User: Which surface of this Hyphomonas sp. exonuclease does the minibinder cover?

Target: MFVKKFSHIAPPVSIEELKTVESDNGRFYLAPGKKNYPSVTTVCGYEKNKIFAAWRAKNPEEALRTQVRGNTLHEACENYLNNKPIGTLAPNEAMLFHNMKRGVDRIDNVRALEAPLWSHNLRLAGRVDCVAEFDGKLSIIDFKGSTRKKNPSKISNYFCQATAYSIMWKEMMGENIEQIVVLISSEDGANQIFVKNPMEYVPELKRMLDLYYKENAELLVEKQEESLF

Starting binder: MESLRDFFKELLKEFGLDDEEFETYYALLEEKIEEFGIELDEETLEIIEEKLRDMFEVMMQYDVDFNNETVVEFFEIMLEELKEELNN

Here is the predicted structure of the unmutated complex.
């Protein structure tokens, strides 16, 4: 089977790496102007994370399995889109990637892969999976491994994450993202492609941000000089 | 209670679970409610229904598999939280 060759287009503005800090409150990014912002995944998962964290504490082996599965899938997609070998995959991982290729092959003109983005307007930062054209339209593209088929009405947080990245791209680059794309490859054999208008999820993203900052306002206060000795 | 059963059946349909899974999980739910000693009155029932919806949404969003062991663990987490709220 031929490895598909993908074109790459430099974004209008160079993307600089961001320093990160891990804390009990999640991952933070040091954005331009020395602004310390929470991650997209922290904010979008904030409301539901307590329940999941309780389960994860009791089930570390399954939590690790799905984390490794996700990391492996992301690495394979990134290598593939960089025109590099994807390496050797375990049979389950190979099936997930193979099924996802149906959607990944619709990508071209890659602007960024695994890249840090930020927004002063949202007070938010994160690492986007892919910014590229999907079916010829500039898109935020997210890759998900899953245990089973997902009901799109129950995963709006995935679409909110991609919407956040679309706002960040517009702010950083001055370019409009035309659509958000979530590709899901599931162990039950399902292969789902969701193409959404990011404007549809702005109200829900705003609600998530408002809740986060209401309950964590102290984390966003820019500190004065705290000591004069 | 019949209203909780009807609610739970409809909820599981929203998450793509079949009648066999419904019967199995509902029996486990009843067992755990009794084990935790929770009295089902109108107020408590509304809270349980809200928490059940949150539970299945979390399982879907965080990609937790729907199997007997996992569903029971989430029931336990939910009911422990409920019991603490009722004691306040």
């Amino acid at each position: 089977m031929f490895v598909k060759k993908f074109s790459h287009i430099a974004p209008p503005v160079s993307i600089e790496e961001l320093k990160t800090v891990e804390s009990d409150n999640g991952r933070f990014y040091l954005a331009p102007g020395k602004k310390n912002y929470p991650s997209v995944t922290t904010v979008c998962g904030y409301e539901k994370n307590k329940i999941f964290a309780a389960w994860r504490a009791k089930n570390p082996e399954e939590a690790l399995r799905t984390q490794v599965r996700g990391n492996t899938l992301h690495e394979a997609c990134e290598n593939y889109l960089n025109n590099k070998p994807i390496g050797t995959l375990a049979p389950n991982e190979a099936m997930l990637f193979h099924n996802m290729k149906r959607g990944v092959d619709r990508i071209d003109n890659v602007r960024a892969l695994e890249a840090p983005l930020w927004s002063h307007n949202l007070r938010l930062a994160g690492r986007v999976d892919c910014v590229a054209e999907f079916d010829g339209k500039l898109s935020i593209i997210d890759f998900k491994g899953s245990t089973r088929k997902k009901n799109p009405s129950k995963i709006s947080n995935y679409f909110c994450q991609a919407t956040a990245y679309s706002i960040m791209w517009k702010e950083m680059m001055g370019e409009n993202i035309e659509q958000i794309v979530v590709l899901i490859s599931s162990e039950d054999g399902a292969n789902q492609i969701f193409v959404k208008n990011p404007m549809e999820y702005v109200p829900e993203l705003k609600r998530m941000l408002d809740l986060y900052y209401k309950e964590n306002a102290e984390l966003l206060v820019e500190k004065q000089e705290e000591s004069l000795f | 209670m019949e209203s909780l059963r009807d609610f739970f059946k409809e909820l599981l349909k929203e998450f793509g679970l079949d009648d066999e899974e419904f019967e199995t999980y509902y029996a486990l739910l009843e067992e755990k409610i009794e084990e935790f000693g929770i009295e089902l009155d109108e107020e408590t029932l509304e809270i349980i229904e809200e928490k059940l919806r949150d539970m299945f949404e979390v399982m879907m969003q965080y990609d937790v598999d729907f199997n007997n062991e996992t569903v029971v663990e989430f029931f336990e987490i939910m009911l422990e939280e409920l019991k603490e709220e009722l004691n306040n």

Expert: It covers a helical stretch of the target bearing Lys48, Ile51, Phe52 and Trp55, and a neighboring, largely polar segment from Ser146 to Tyr158. The binder's third and fourth helices and the loop between them make most of the contacts. All structures and binding effects here are computed, so they are plausible estimates rather than measurements.

User: What does Val58Thr/Met60Glu do to the binder?

Expert: Val58 rests against the target's Lys48, Ile51 and Phe52, and Met60 against its Lys150. The variant is a better predicted binder and becomes the parent. Thr58 keeps valine's contacts, while Glu60 adds a salt bridge to target Arg148 and a hydrogen bond to the backbone of target Asn151. An acid probably suits this basic loop, though the substitutions are not tested separately.

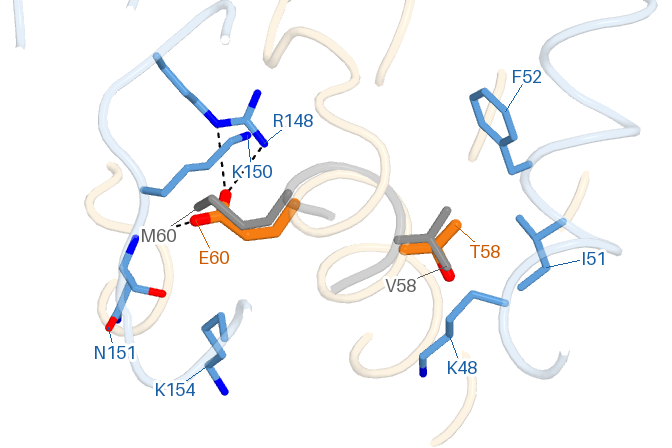
Val58Thr/Met60Glu near target Lys48, Ile51, Phe52, Arg148 and Lys150, with old side chains gray, new ones orange and target residues blue. Only one of the repeated predictions is pictured each time, with dashes for its possible hydrogen bonds; the description keeps to bonds found in a majority of the models.

User: And Glu57Ala/Asp63Tyr?

Expert: Glu57 pairs with target Lys48. Asp63 forms salt bridges with the target's Arg69, Arg148 and Lys150 and hydrogen bonds with its Ser146 and Thr147. The predicted loss is large, and no reliable pose emerges. Removing two acids from a positively charged surface is a plausible cause.

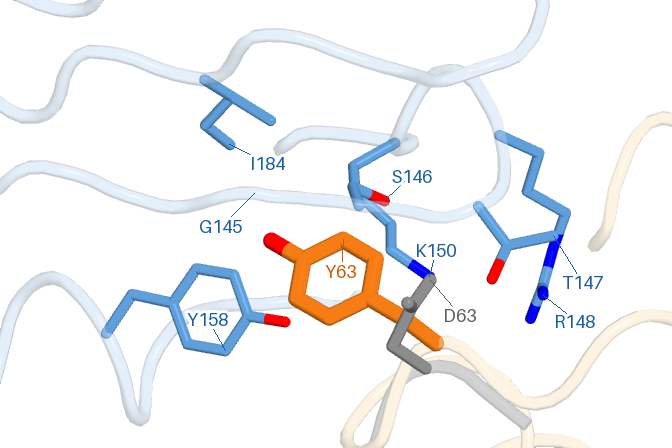
Asp63Tyr, laid onto the parent's pose, near target Ser146, Thr147, Arg148 and Lys150.

User: How about Phe74Ile/Ile77Val?

Expert: Phe74 lies against target Ile51 and Trp55, and Ile77 against target Ala54 and Trp55. This is a poorer predicted binder. Ile74 keeps both partners, but Val77 no longer reaches the tryptophan, which also loses its hydrogen bond to binder Glu73. The smaller side chains probably cover this hydrophobic patch less well.

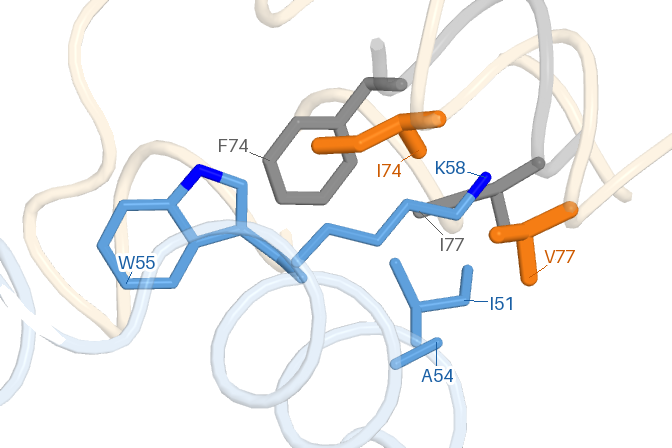
Phe74Ile/Ile77Val beside target Ile51, Ala54, Trp55 and Lys58.

User: What happens with Glu57Arg/Glu81Asp?

Expert: Both glutamates form salt bridges, Glu57 with target Lys48 and Glu81 with target Lys50. The pair is predicted to be strongly deleterious. Asp81 keeps its bridge, whereas Arg57 loses one and brings positive charge close to target Lys154, so the charge reversal is the likelier cause.

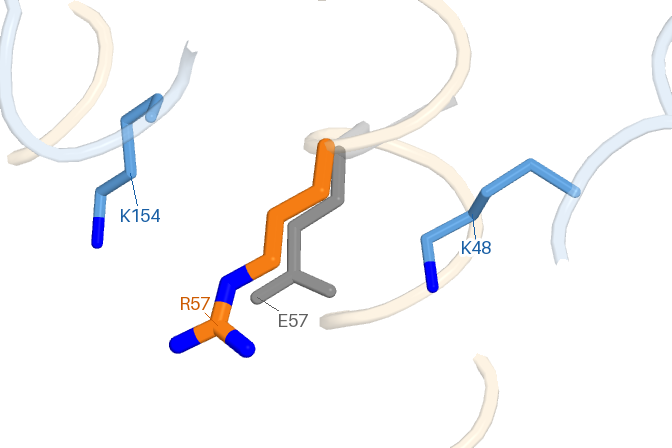
Glu57Arg near target Lys48 and Lys154.

User: What about Tyr62Lys/Glu73Gln?

Expert: Tyr62 touches the target's Lys48, Asn49 and Phe52 and hydrogen bonds to its Gly45 backbone. Glu73 hydrogen bonds to target Trp55 and Asn59. The result is a predicted gain, and this variant becomes the parent. Lys62 retains the Lys48 and Phe52 contacts, Gln73 keeps its bonds and settles against Trp55, and binder Gln61 regains a bond to the target's Lys154 backbone. Closer packing on the tryptophan may help, but the contacts do not show why lysine suits this basic neighborhood.

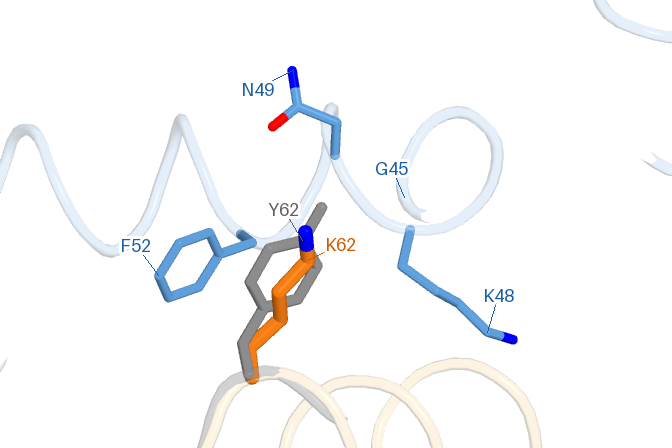
Tyr62Lys among target Gly45, Lys48, Asn49 and Phe52.

User: How does Glu57Ala/Lys62Met compare?

Expert: In the parent, Glu57 pairs with target Lys48, and Lys62 leans on that lysine and target Phe52. The variant is a much poorer predicted binder. Met62 keeps those contacts and adds target Gly45, but Ala57 only grazes Lys48. As in the earlier replacements of Glu57, the missing salt bridge is a likely contributor.

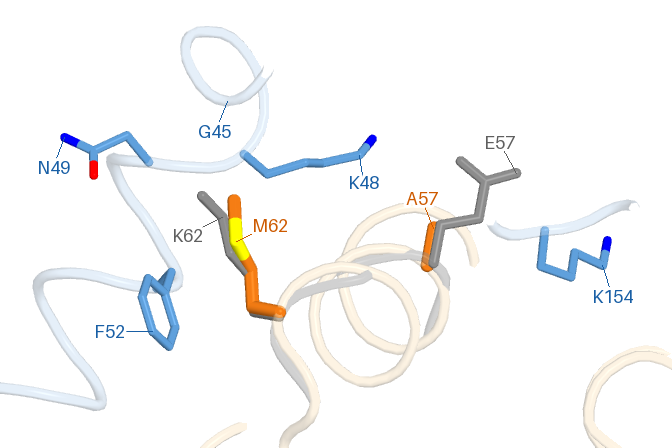
Glu57Ala/Lys62Met near target Gly45, Lys48, Phe52 and Lys154.

User: And Glu42Asp/Phe66Tyr?

Expert: Glu42 has no lasting contact with the target, while Phe66 lies against target Arg148. The change is predicted to be neutral, so the parent stays. Asp42 also makes no stable contact, and Tyr66 keeps the packing and adds a hydrogen bond to the arginine. Either aromatic ring seems to serve.

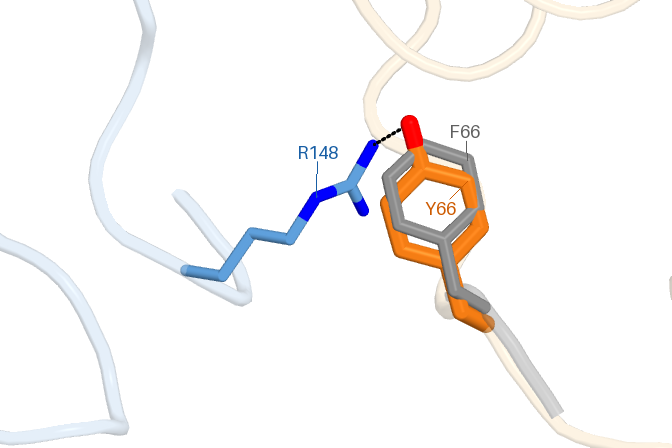
Phe66Tyr beside target Arg148.

User: What does Asp54Leu/Gln61Glu do?

Expert: Asp54 pairs with target Lys48. Gln61 touches the target's Lys48 and Asn157 and hydrogen bonds with its Lys154 backbone and Tyr158. Predicted binding is essentially unchanged. Leu54 lies against target Glu47 and Lys48, and Glu61 bonds to Asn157 in place of Lys154. Binder residues 54 and 57 both lose their bridges to Lys48, but Glu61 forms one, which may compensate.

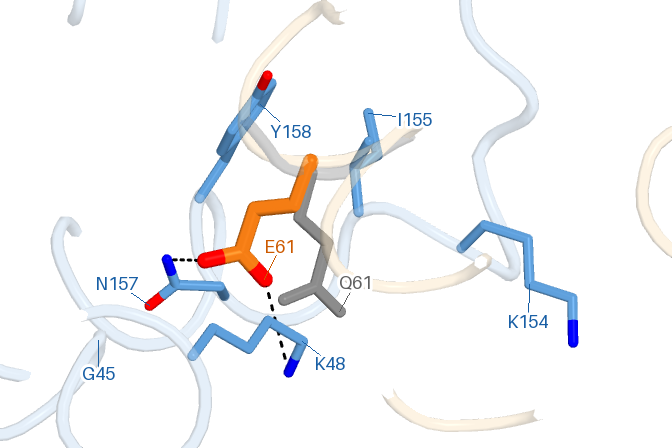
Gln61Glu among target Lys48, Lys154, Asn157 and Tyr158.

User: And Gln61Glu/Val64Ile?

Expert: Gln61 sits as before, and Val64 nestles against target Phe52 and Trp55, its backbone bonded to target Arg148. This pair is predicted to be deleterious. Glu61 again trades Lys154 for Asn157, without a bridge to Lys48. Ile64 keeps valine's contacts, but binder Thr70 and Gln73 stop packing against Trp55, so the extra bulk may disturb its neighbors.

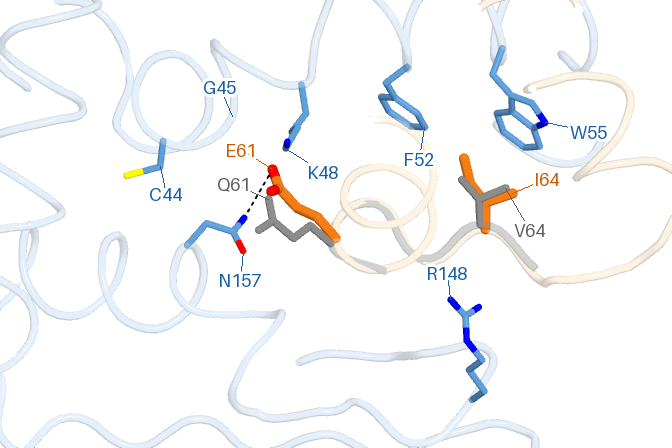
Gln61Glu/Val64Ile near target Lys48, Phe52, Trp55, Arg148 and Asn157.

User: What about Gln61Glu/Thr70Asn?

Expert: Besides Gln61, this replaces Thr70, which touches target Trp55. There is no clear predicted gain or loss. Glu61 makes the same trade, and Asn70 stays against Trp55 and hydrogen bonds to it, while binder Gln73 loses its packing there. These small exchanges may cancel.

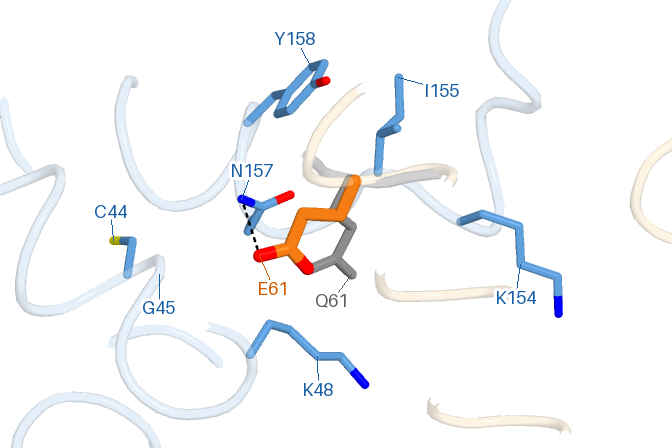
Gln61Glu beside target Lys48, Lys154, Asn157 and Tyr158.

User: How does Asp65Phe/Phe66Asp fare?

Expert: In the binder's loop, Asp65 touches target Thr147 and Phe66 target Arg148. Swapping them gives a predicted loss. Phe65 hardly reaches the target, and Asp66 pairs with target Arg65 but sits near the like charge of target Glu62. Binder Met59 and Val64 also lose their backbone bonds to Arg148, suggesting that the original arrangement holds that arginine better.

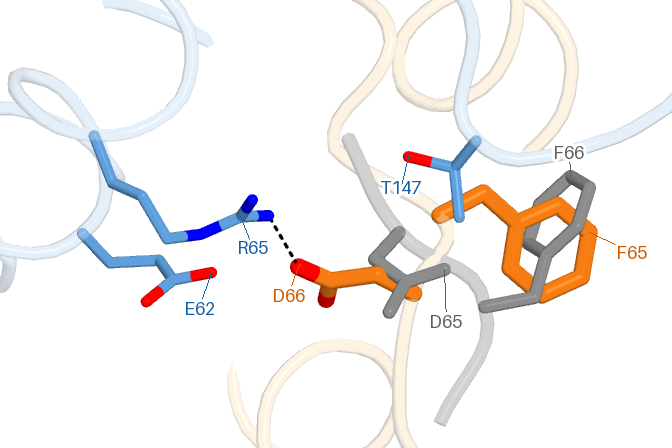
Asp65Phe/Phe66Asp near target Glu62, Arg65 and Thr147, with the old binder laid onto the new pose.

User: And Phe15Tyr/Gln61Glu?

Expert: Phe15, in the first helix, rests against target Lys154, whose backbone bonds to Gln61. The variant is a poorer predicted binder. Tyr15 keeps its contact, and Glu61 again bonds to target Asn157 instead. Since Glu61 appears in two neutral variants, suspicion falls on the tyrosine, although the contacts offer no explanation.

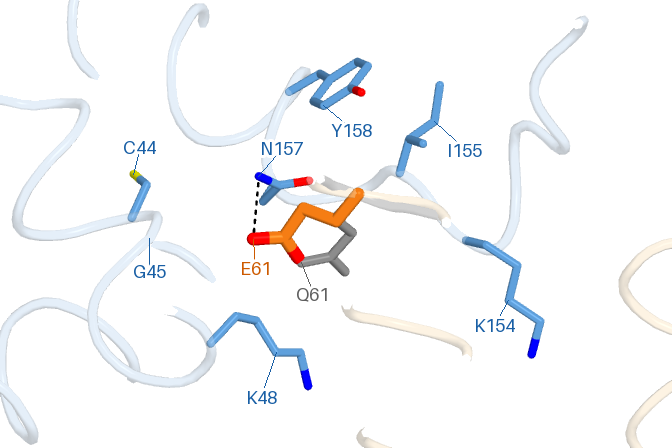
Gln61Glu near target Gly45, Lys48, Lys154 and Asn157.

User: What happens with Met55Leu/Thr58Leu?

Expert: Met55 only brushes target Ile51, while Thr58 meets the target's Lys48, Ile51 and Phe52. The substitutions are predicted to be deleterious. Both leucines keep those contacts, but Lys48 loses its bridge to binder Asp54 and its packing with binder Gln61 and Lys62. A larger side chain at 58 may crowd that lysine.

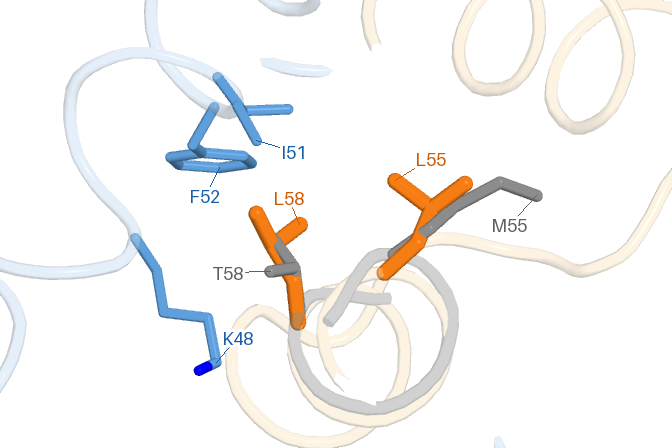
Met55Leu/Thr58Leu against target Lys48, Ile51 and Phe52.

User: How about Lys62Asn/Phe74Met?

Expert: Lys62 touches target Lys48 and Phe52, and Phe74 target Ile51 and Trp55. The predicted effect is neutral. Asn62 retains only Phe52, and Met74 keeps both partners, though binder Gln73 lets go of Trp55. Flexible methionine appears able to stand in for the ring.

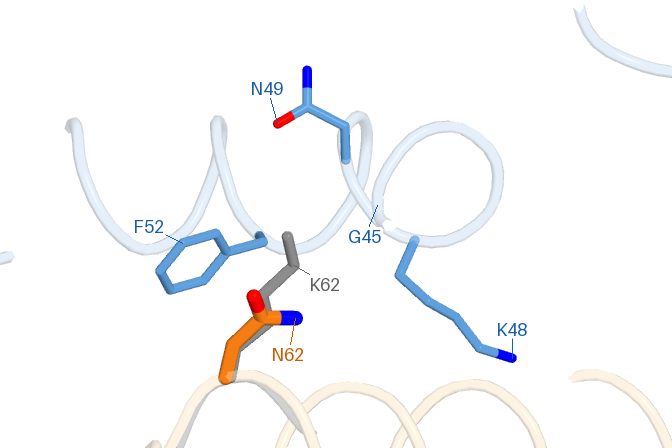
Lys62Asn near target Gly45, Lys48, Asn49 and Phe52.

User: And Asp54Tyr/Thr70Met?

Expert: Asp54 pairs with target Lys48, and Thr70 touches target Trp55. The outcome is a predicted loss. Tyr54 spreads over the target's Glu47, Lys48 and Ile51, and Met70 reaches target Asn59 as well as Trp55. However, the salt bridge goes, and binder Gln61 and Lys62 stop packing against Lys48. With no new acid taking over, the added packing may not make up for this.

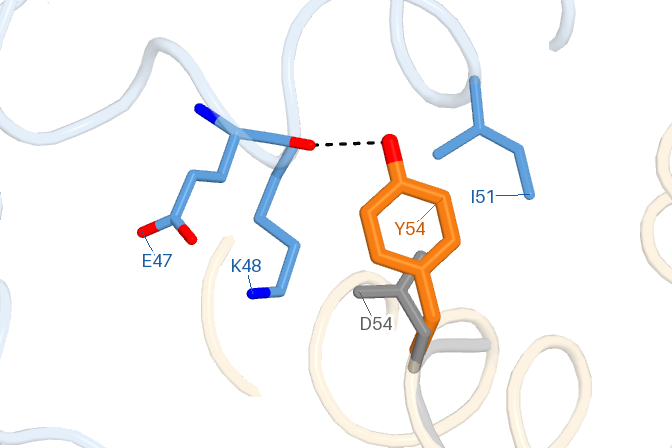
Asp54Tyr beside target Glu47, Lys48 and Ile51.

User: What does Phe15Gly/Lys62Leu do?

Expert: Phe15 lies against target Lys154, and Lys62 against target Lys48 and Phe52. The variant is a far poorer predicted binder. Gly15 has no stable target contact, and Leu62 touches Phe52 and target Trp55 instead of Lys48. Binder Val64 loses Phe52, and backbone bonds to target Arg148 and Tyr158 disappear. Glycine may weaken the first helix, or leucine may displace its neighbors.

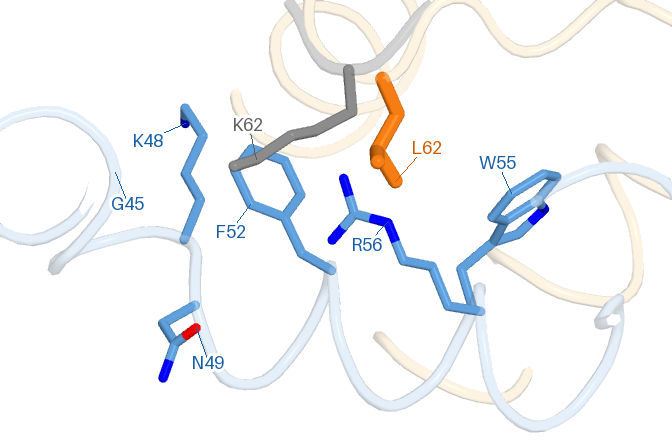
Lys62Leu among target Lys48, Phe52, Trp55 and Arg56.

User: What about Thr70Tyr/Phe74Met?

Expert: Both Thr70 and Phe74 touch target Trp55, and Phe74 also meets target Ile51. The pair is predicted to be beneficial and becomes the parent. Tyr70 covers Trp55 and target Asn59, Met74 keeps its predecessor's contacts, and binder Gln73 and Ile77 now reach target Lys58. Met74 also occurs in a neutral variant, so the broad tyrosine ring is the likelier contributor, though the two may cooperate.

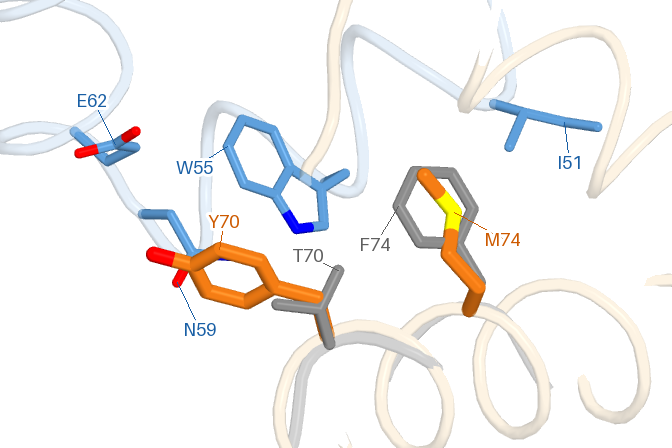
Thr70Tyr/Phe74Met near target Ile51, Trp55, Asn59 and Glu62.

User: And Glu14His/Asp63Ala?

Expert: Glu14 pairs with target Lys154, and its backbone bonds to target Asn151. Asp63 engages the target's Arg69, Ser146, Thr147 and Lys150. The predicted loss is large, and the binder cannot be placed with confidence. Both variants lacking Asp63 end this way, suggesting that it anchors the loop, although each also removes another acid.

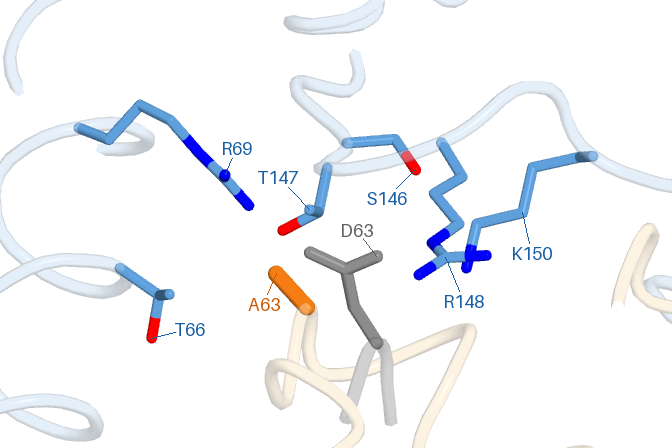
Asp63Ala near target Arg69, Ser146, Thr147 and Lys150.

User: Which design is best overall, and what does this target want?

Expert: The best carries Val58Thr/Met60Glu/Tyr62Lys/Thr70Tyr/Glu73Gln/Phe74Met. It is a far better predicted binder than the starting design, with a confidently modelled interface.

Final binder: MESLRDFFKELLKEFGLDDEEFETYYALLEEKIEEFGIELDEETLEIIEEKLRDMFETMEQKDVDFNNEYVVQMFEIMLEELKEELNN

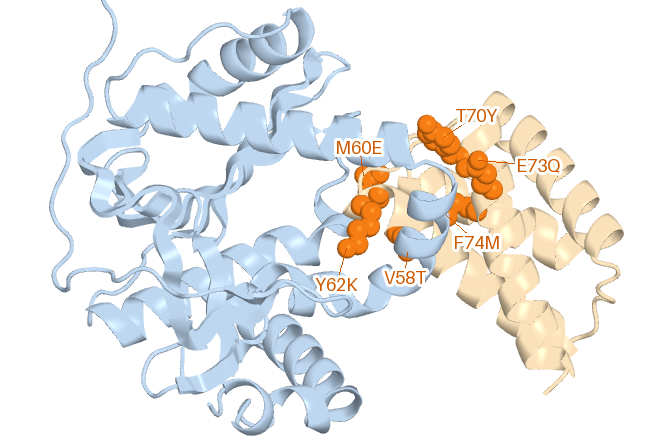
The final complex, with the target pale blue, the binder pale orange and side chains that differ from the start as orange spheres.

Because substitutions come in pairs, single-position lessons are inferences. The predictions favor acids facing the target's basic residues: binder Asp63 at Arg69 and Lys150, Glu60 at Arg148, and Glu57 and Asp54 at Lys48. They also favor good coverage of the target's Ile51, Phe52 and Trp55, with compact binder residues at 58 and 64, tyrosine at 70, methionine or phenylalanine at 74 and isoleucine at 77, edged by glutamine at 73. Elsewhere on the binder, they favor lysine or asparagine at 62, an aromatic ring at 66 and phenylalanine at 15.

The changes to avoid in the binder, judging by the predicted losses, are removing the acid at 57 or 63, enlarging 58 or 64, shrinking 74 and 77 together, swapping 65 with 66, and placing methionine or leucine at 62.